Biochemist: The target is a winged helix-turn-helix transcriptional regulator from Hyphomicrobiales: MGAFINAPRGNLPQADRALEEAQPPIFSEAASTCPVESAIDVIGGRWKLLVLRSLFLGGAQRFNSLLHSVDGISAKELTRNLRELENAGIVERRIPGVGADSPGDYRLSELGSSLLPVFKEIGSFGERLKNGRSSRRATRAE

The starting nanobody, numbered sequentially along its chain, is: QVQLQESGGGLVQAGGSLRLSCAASGNTSSINLMGWYRQAPGKEREFVAAILRDGSTDYADSVKGRFTISRDNAKNTVYLQMNSLKPEDTAVYYCASGLGEYWGQGTQVTVSS

Predicted structure:
Amino acid sequence: MGAFINAPRGNLPQADRALEEAQPPIFSEAASTCPVESAIDVIGGRWKLLVLRSLFLGGAQRFNSLLHSVDGISAKELTRNLRELENAGIVERRIPGVGADSPGDYRLSELGSSLLPVFKEIGSFGERLKNGRSSRRATRAE
Amino acid sequence: QVQLQESGGGLVQAGGSLRLSCAASGNTSSINLMGWYRQAPGKEREFVAAILRDGSTDYADSVKGRFTISRDNAKNTVYLQMNSLKPEDTAVYYCASGLGEYWGQGTQVTVSS
Repeated sequence: MGAFINAPRGNLPQADRALEEAQPPIFSEAASTCPVESAIDVIGGRWKLLVLRSLFLGGAQRFNSLLHSVDGISAKELTRNLRELENAGIVERRIPGVGADSPGDYRLSELGSSLLPVFKEIGSFGERLKNGRSSRRATRAE
Repeated sequence: QVQLQESGGGLVQAGGSLRLSCAASGNTSSINLMGWYRQAPGKEREFVAAILRDGSTDYADSVKGRFTISRDNAKNTVYLQMNSLKPEDTAVYYCASGLGEYWGQGTQVTVSS
């Protein structure tokens, strides 16, 4: 199993897909069970991270608030990323109803809120990057 | 557009307790993430504790089991209960909002042996 590589047959570039699919032992199983990769598959990507950041900073928000809080995102991209985060159980949509004055908000689920330590560490690392460039802290509101 | 004011610092003997408060004012209508940091002389500022409006918390390893963060959402106020204080806890404690966007002026905590 581990060894690998015994493929074969002859010419390196004509090795078939079957051989290549059969042979990458070092990442076929270990990579698919890696907890870091599993988390990246769910929350990874610029848009998802910025949407989550906005929810951590501002709490529950309507679609348009999120759209304006994430610079450069289109409505189509926001819709897609919110759907994926909802399907993963990270974000919830509060259902508009007769007793609710809100037109439907997105908020962090309990699982989404458990990402707090992750976002705290991302922020800390970002501060180290700014300090390592000898820049003073930026006074940007956001 | 957010102002943070800490209170409750002071001098305390090792083993003692203090409770810090941080009141947020200004444009506070959607402040979700708040927390505490501290800075001892000659050291970098370090994370202490954070809390969301839904009550979710996180703590630095050095304070787990001794410090408790809590909040009163109606008052936009966050508290840090510090028990079993050690001289190593001596620092200026800062309240922060968001991921470091707004900071208070700090309150001194001094733990004498």

Structural biologist: Every structure and binding outcome here is computed rather than measured.

Biochemist: With that nanobody as the template, what does Asn32Pro + Leu33Phe do in CDR1?

Structural biologist: It scores far below the template, with no reliable placement. Asn32 hydrogen-bonds to the target's backbone at Leu55, Phe56 and Leu57, while Leu33 bonds to Phe56 through its backbone and touches Leu116. Proline lacks both a side-chain amide and a backbone NH, though phenylalanine's bulk may also matter.

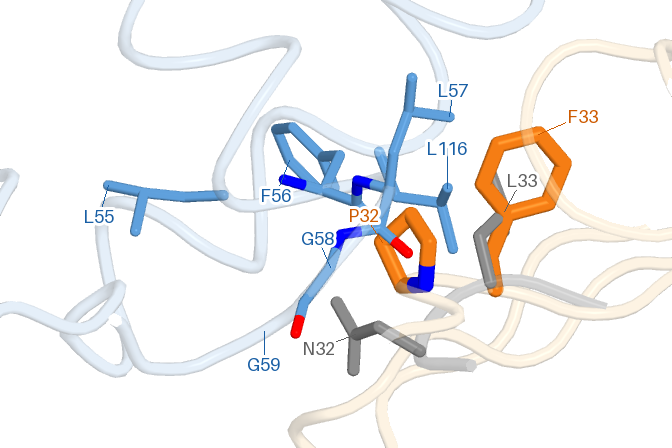
Asn32Pro + Leu33Phe overlaid on the template's pose near target Leu55 to Gly59, with old side chains gray, new ones orange and target residues blue. The close-ups each come from a single predicted structure, whose polar contacts are dashed; a bond that most other predictions lack is treated as absent in the text.

Biochemist: And Asn32Thr + Gly98Arg?

Structural biologist: The modelled interaction gets much weaker, and its geometry is uncertain. Threonine may be too short for asparagine's bonds, or arginine too large where CDR3's Gly98 grazes target Leu57.

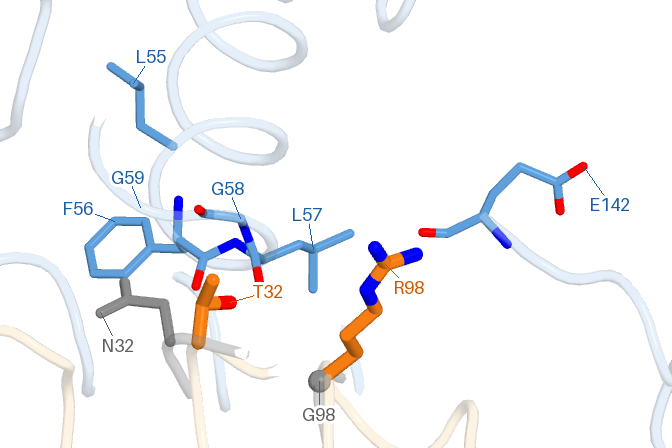
Asn32Thr + Gly98Arg overlaid on the template's pose near target Leu55 to Gly59.

Biochemist: What about Leu33Met alone?

Structural biologist: It is predicted to be very harmful, and no dependable complex emerges. Methionine is also hydrophobic, so leucine's branched shape may matter against target Leu116.

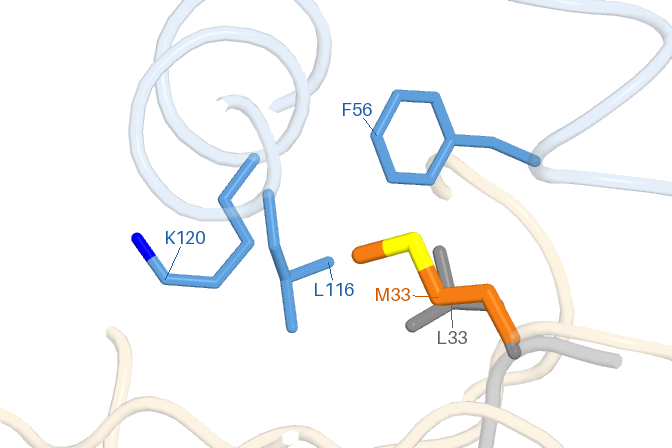
Leu33Met with target Phe56, Leu116 and Lys120.

Biochemist: How does Gly98Ala fare?

Structural biologist: It scores below the template, without a trustworthy pose. Glycine's faint contact with target Leu57 explains little; perhaps the loop benefits from its flexibility.

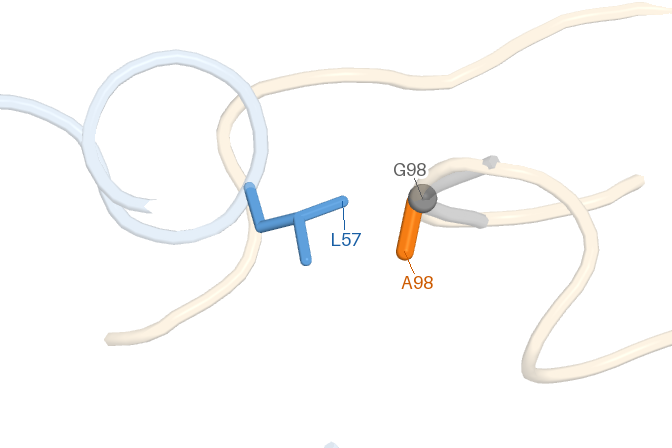
Gly98Ala overlaid on the template's pose beside target Leu57.

Biochemist: What happens with Ser30Gly + Ser56Thr?

Structural biologist: This mutant is predicted to bind more tightly and becomes the template. In CDR2, Thr56 rests against target Ser113 and Leu116, which serine only brushed, while CDR1's position 30 stays peripheral. The extra methyl plausibly improves packing, but neither replacement is isolated.

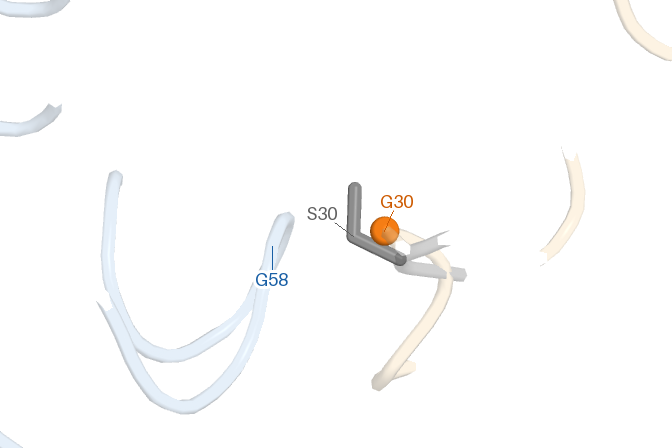
Ser30Gly near target Gly58.

Biochemist: Next, Leu33Phe + Leu52Lys?

Structural biologist: The modelled interaction weakens sharply, leaving no credible arrangement. CDR2's Leu52 lies against target Phe56, Ser113 and Leu116, a largely nonpolar patch that probably suits a charge poorly. Phenylalanine could also crowd Leu116.

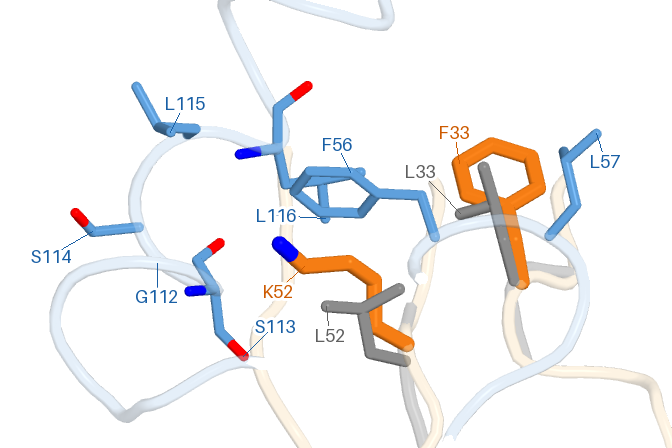
Leu33Phe + Leu52Lys overlaid on the template's pose near target Phe56, Ser113 and Leu116.

Biochemist: And Leu33Glu + Gly98Ser?

Structural biologist: It is predicted to bind more weakly. Glu33 keeps the backbone bond to target Phe56 but loses leucine's contact with Leu116, a plausible cost. Ser98 still only skims target Leu57, and the binder's Leu99 gains Phe119.

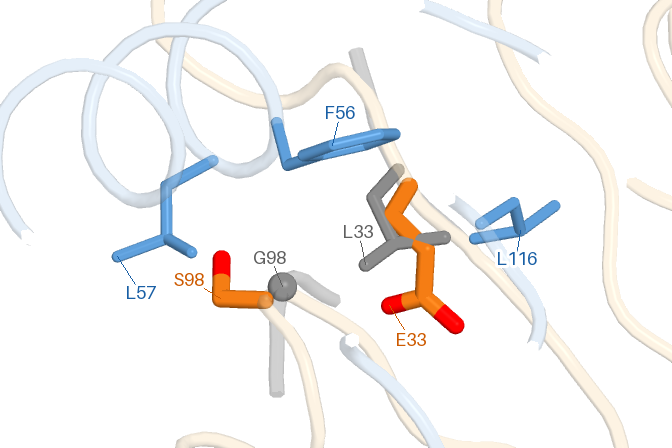
Leu33Glu + Gly98Ser with target Phe56, Leu57 and Leu116.

Biochemist: What does Leu52Tyr do?

Structural biologist: It scores far below the template and cannot be placed reliably. The space leucine fills between target Phe56 and Leu116 may be too tight for a ring.

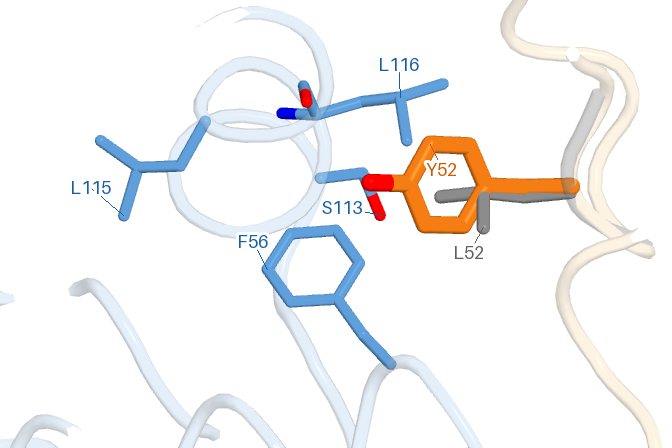
Leu52Tyr overlaid on the template's pose near target Phe56, Ser113 and Leu116.

Biochemist: How about Thr56Ile?

Structural biologist: The modelled interaction gets weaker. Isoleucine keeps target Ser113 but loses Leu116, so extra hydrophobicity alone seems insufficient at this partly polar spot.

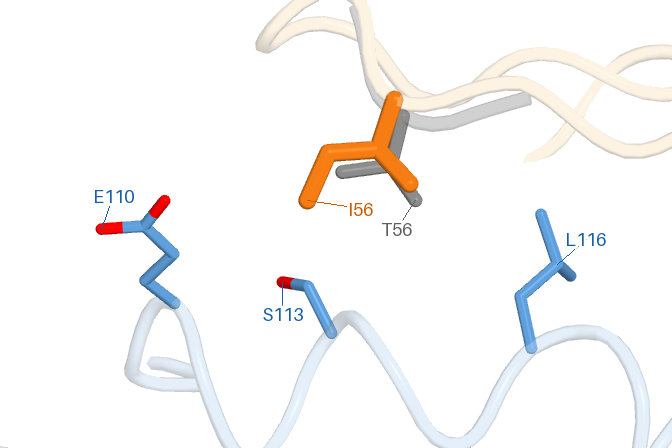
Thr56Ile with target Glu110, Ser113 and Leu116.

Biochemist: And Leu99Ile, in CDR3?

Structural biologist: It is predicted to be harmless, scoring about level with the template, which stays. Both isomers lean on target Leu57 and apparently offer similar nonpolar surface.

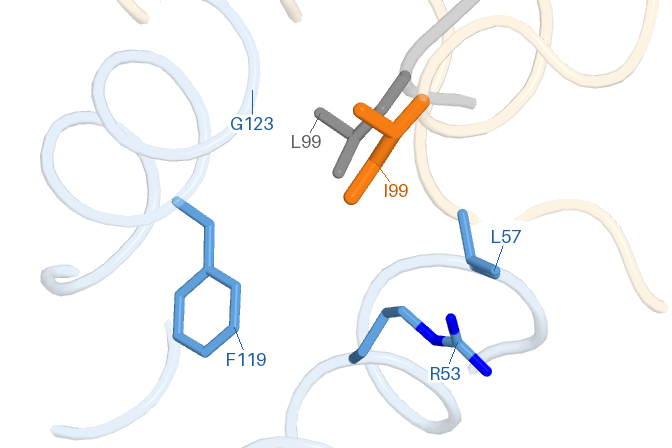
Leu99Ile with target Arg53, Leu57 and Phe119.

Biochemist: What comes of Asp58Lys, in CDR2?

Structural biologist: Predicted binding is much weaker, with no convincing pose. Aspartate sits against target Leu116 and Pro117, near Lys120, which may repel an incoming lysine.

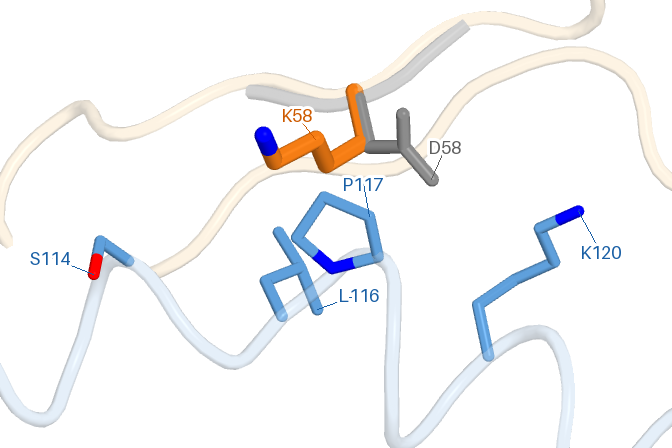
Asp58Lys overlaid on the template's pose near target Leu116, Pro117 and Lys120.

Biochemist: And Asn32Gln + Leu52Ile?

Structural biologist: The pair is predicted to be very harmful, and the placement is doubtful. Glutamine's extra length could misalign the bonds to the target's backbone, or isoleucine's branching could fit poorly against Phe56 and Leu116.

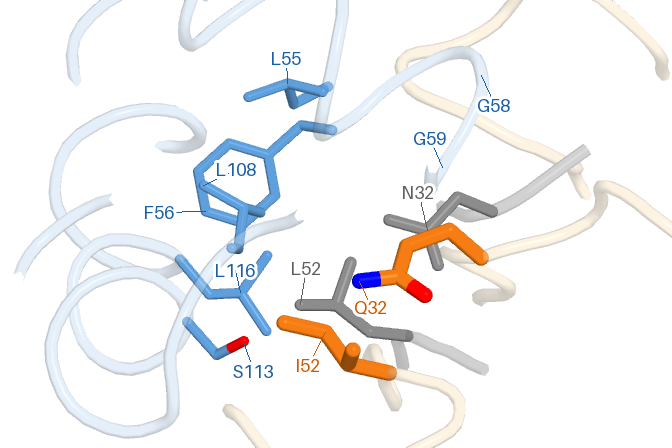
Asn32Gln + Leu52Ile with target Leu55, Phe56, Ser113 and Leu116.

Biochemist: What about Thr56Tyr + Thr57Arg, in CDR2?

Structural biologist: This mutant scores above the template and replaces it. Tyr56 covers target Ser114 as well as Ser113 and Leu116, whereas Arg57 gives up threonine's faint touch on Leu116 and makes no lasting contact. That suggests the ring helps, though it isn't tested alone.

Elsewhere, the binder's Asp58 trades Leu116 for a salt bridge with Lys120, Leu99 gains Phe119, and Glu101 meets target Leu57. Leu33 loses its backbone bond.

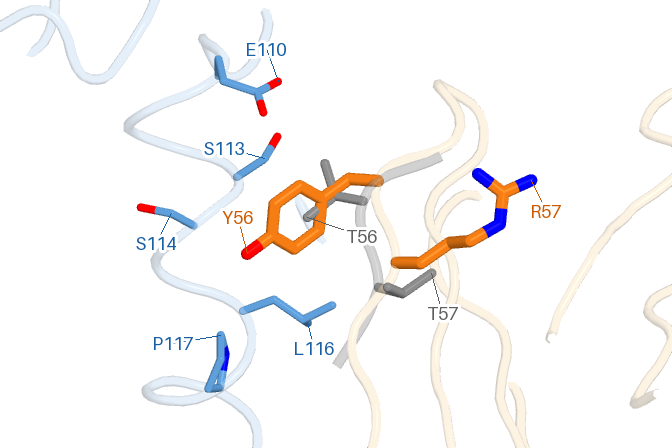
Thr56Tyr + Thr57Arg with target Ser113, Ser114 and Leu116.

Biochemist: How does Leu52Ser + Asp58Asn compare?

Structural biologist: It scores far below the new template, and the nanobody docks differently. Ser52 hovers by target His68 and Ser69, and Asn58 bonds to Ala60's backbone. Losing both leucine's packing and the charge facing Lys120 probably undermines the original site.

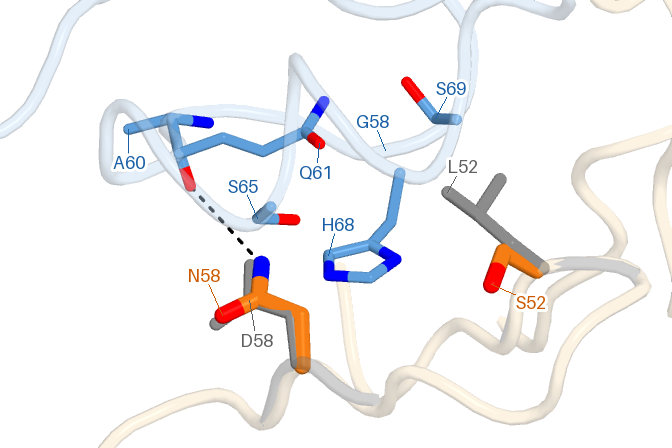
Leu52Ser + Asp58Asn near target Ala60, His68 and Ser69, with the template overlaid on the mutant's pose.

Biochemist: And Gly30Asn + Ala50Tyr?

Structural biologist: The modelled interaction gets far weaker despite new contacts. Asn30 stays marginal. In CDR2, where alanine hardly reached the target, Tyr50 bonds to Ser113's backbone and presses on Leu116. However, the binder's Leu52 and Tyr56 lose Leu116, Tyr56 gains Glu110, and framework Tyr37 takes over Lys120 from Phe47. The new ring may displace better-fitting neighbours.

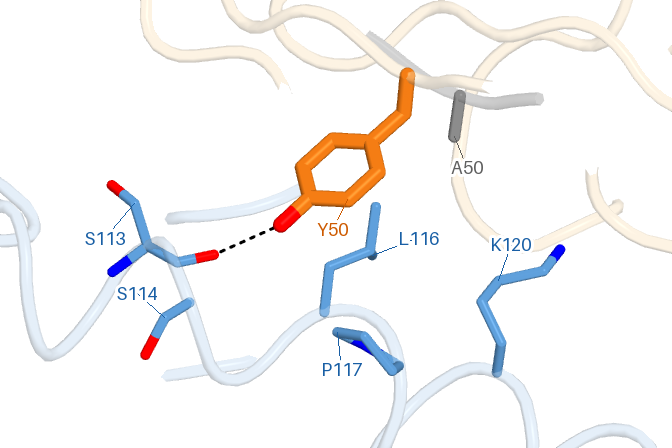
Ala50Tyr with target Ser113, Leu116 and Lys120.

Biochemist: What does Leu33Asn do?

Structural biologist: It is predicted to bind far more weakly, with no settled pose. Asparagine is near leucine in size, but its polar amide presumably makes a poor partner for target Leu116.

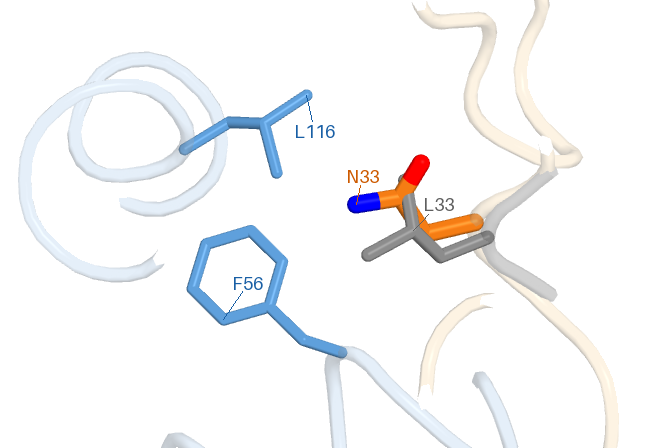
Leu33Asn overlaid on the template's pose near target Phe56 and Leu116.

Biochemist: And Leu99Trp?

Structural biologist: It is predicted to be helpful, and this mutant becomes the template. Leucine touched target Leu57, Phe119 and Lys120; tryptophan keeps the first two and exchanges Lys120 for Phe56. Its broad ring probably covers this hydrophobic patch more fully. The binder's Leu33 regains its backbone bond, and Asp58 returns to Leu116, giving up the salt bridge.

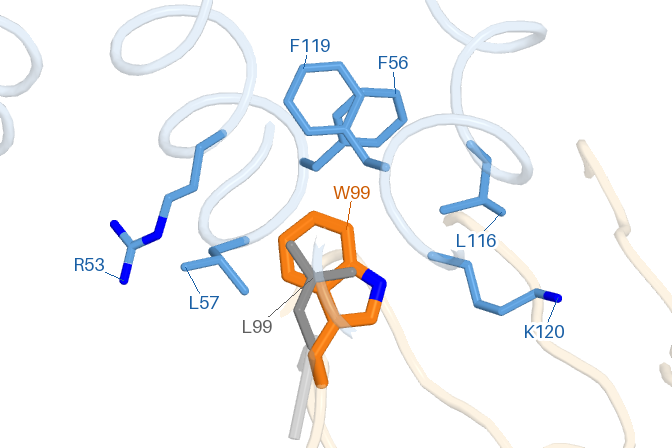
Leu99Trp with target Phe56, Leu57, Phe119 and Lys120.

Biochemist: What about Asp54Ser + Gly98Tyr?

Structural biologist: It scores below the template. In CDR2, serine loses aspartate's hydrogen bond to target Ser113. Tyr98 lies more fully against target Leu57 than glycine did, but Leu33's backbone bond, Leu52's contact with Ser113 and Asp58's with Leu116 all disappear. Either replacement could be responsible.

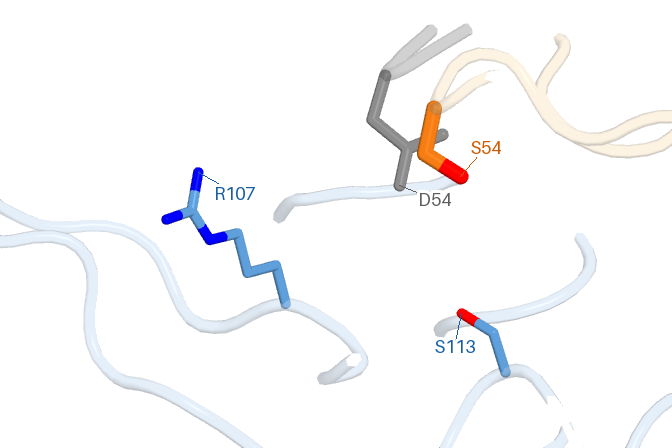
Asp54Ser with target Arg107 and Ser113.

Biochemist: Which design comes out best overall?

Structural biologist: The one carrying Ser30Gly + Ser56Tyr + Thr57Arg + Leu99Trp. It scores far above the start, with a confidently predicted interface: QVQLQESGGGLVQAGGSLRLSCAASGNTSGINLMGWYRQAPGKEREFVAAILRDGYRDYADSVKGRFTISRDNAKNTVYLQMNSLKPEDTAVYYCASGWGEYWGQGTQVTVSS

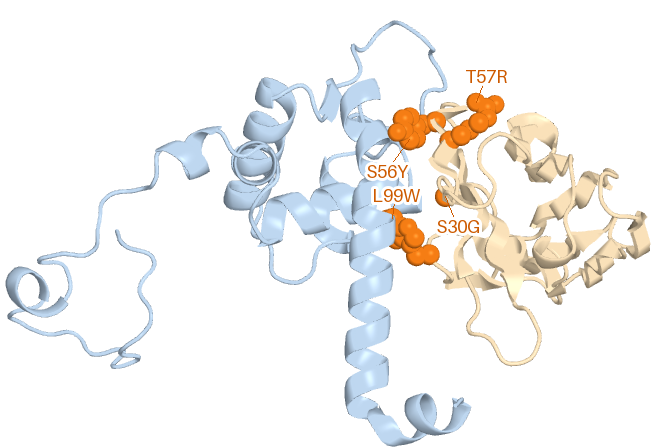
The final complex, with the target pale blue, the binder pale orange and side chains that differ from the start as orange spheres.

Biochemist: So what does this target want from a binder?

Structural biologist: The predictions favor covering its hydrophobic Phe56, Leu57, Leu116 and Phe119, with hydrogen bonds around the edges. On the binder, that means leucines at 33 and 52 against Leu116 and a broad aromatic at 99. Tyrosine at 56 appears to suit the target's Ser113 and Ser114.

They also favor keeping Asn32 for the target's exposed backbone, Asp54 for Ser113, and Asp58 and Phe47 near Lys120. Support for Asn32 and Asp54 comes only from contacts and paired replacements, and Phe47 is never varied.

They disfavor reshaping either leucine or making it polar, a positive charge at 58, and probably a side chain at 98 or bulk at 50. Added contacts seem to pay only when the neighbouring core stays largely in place.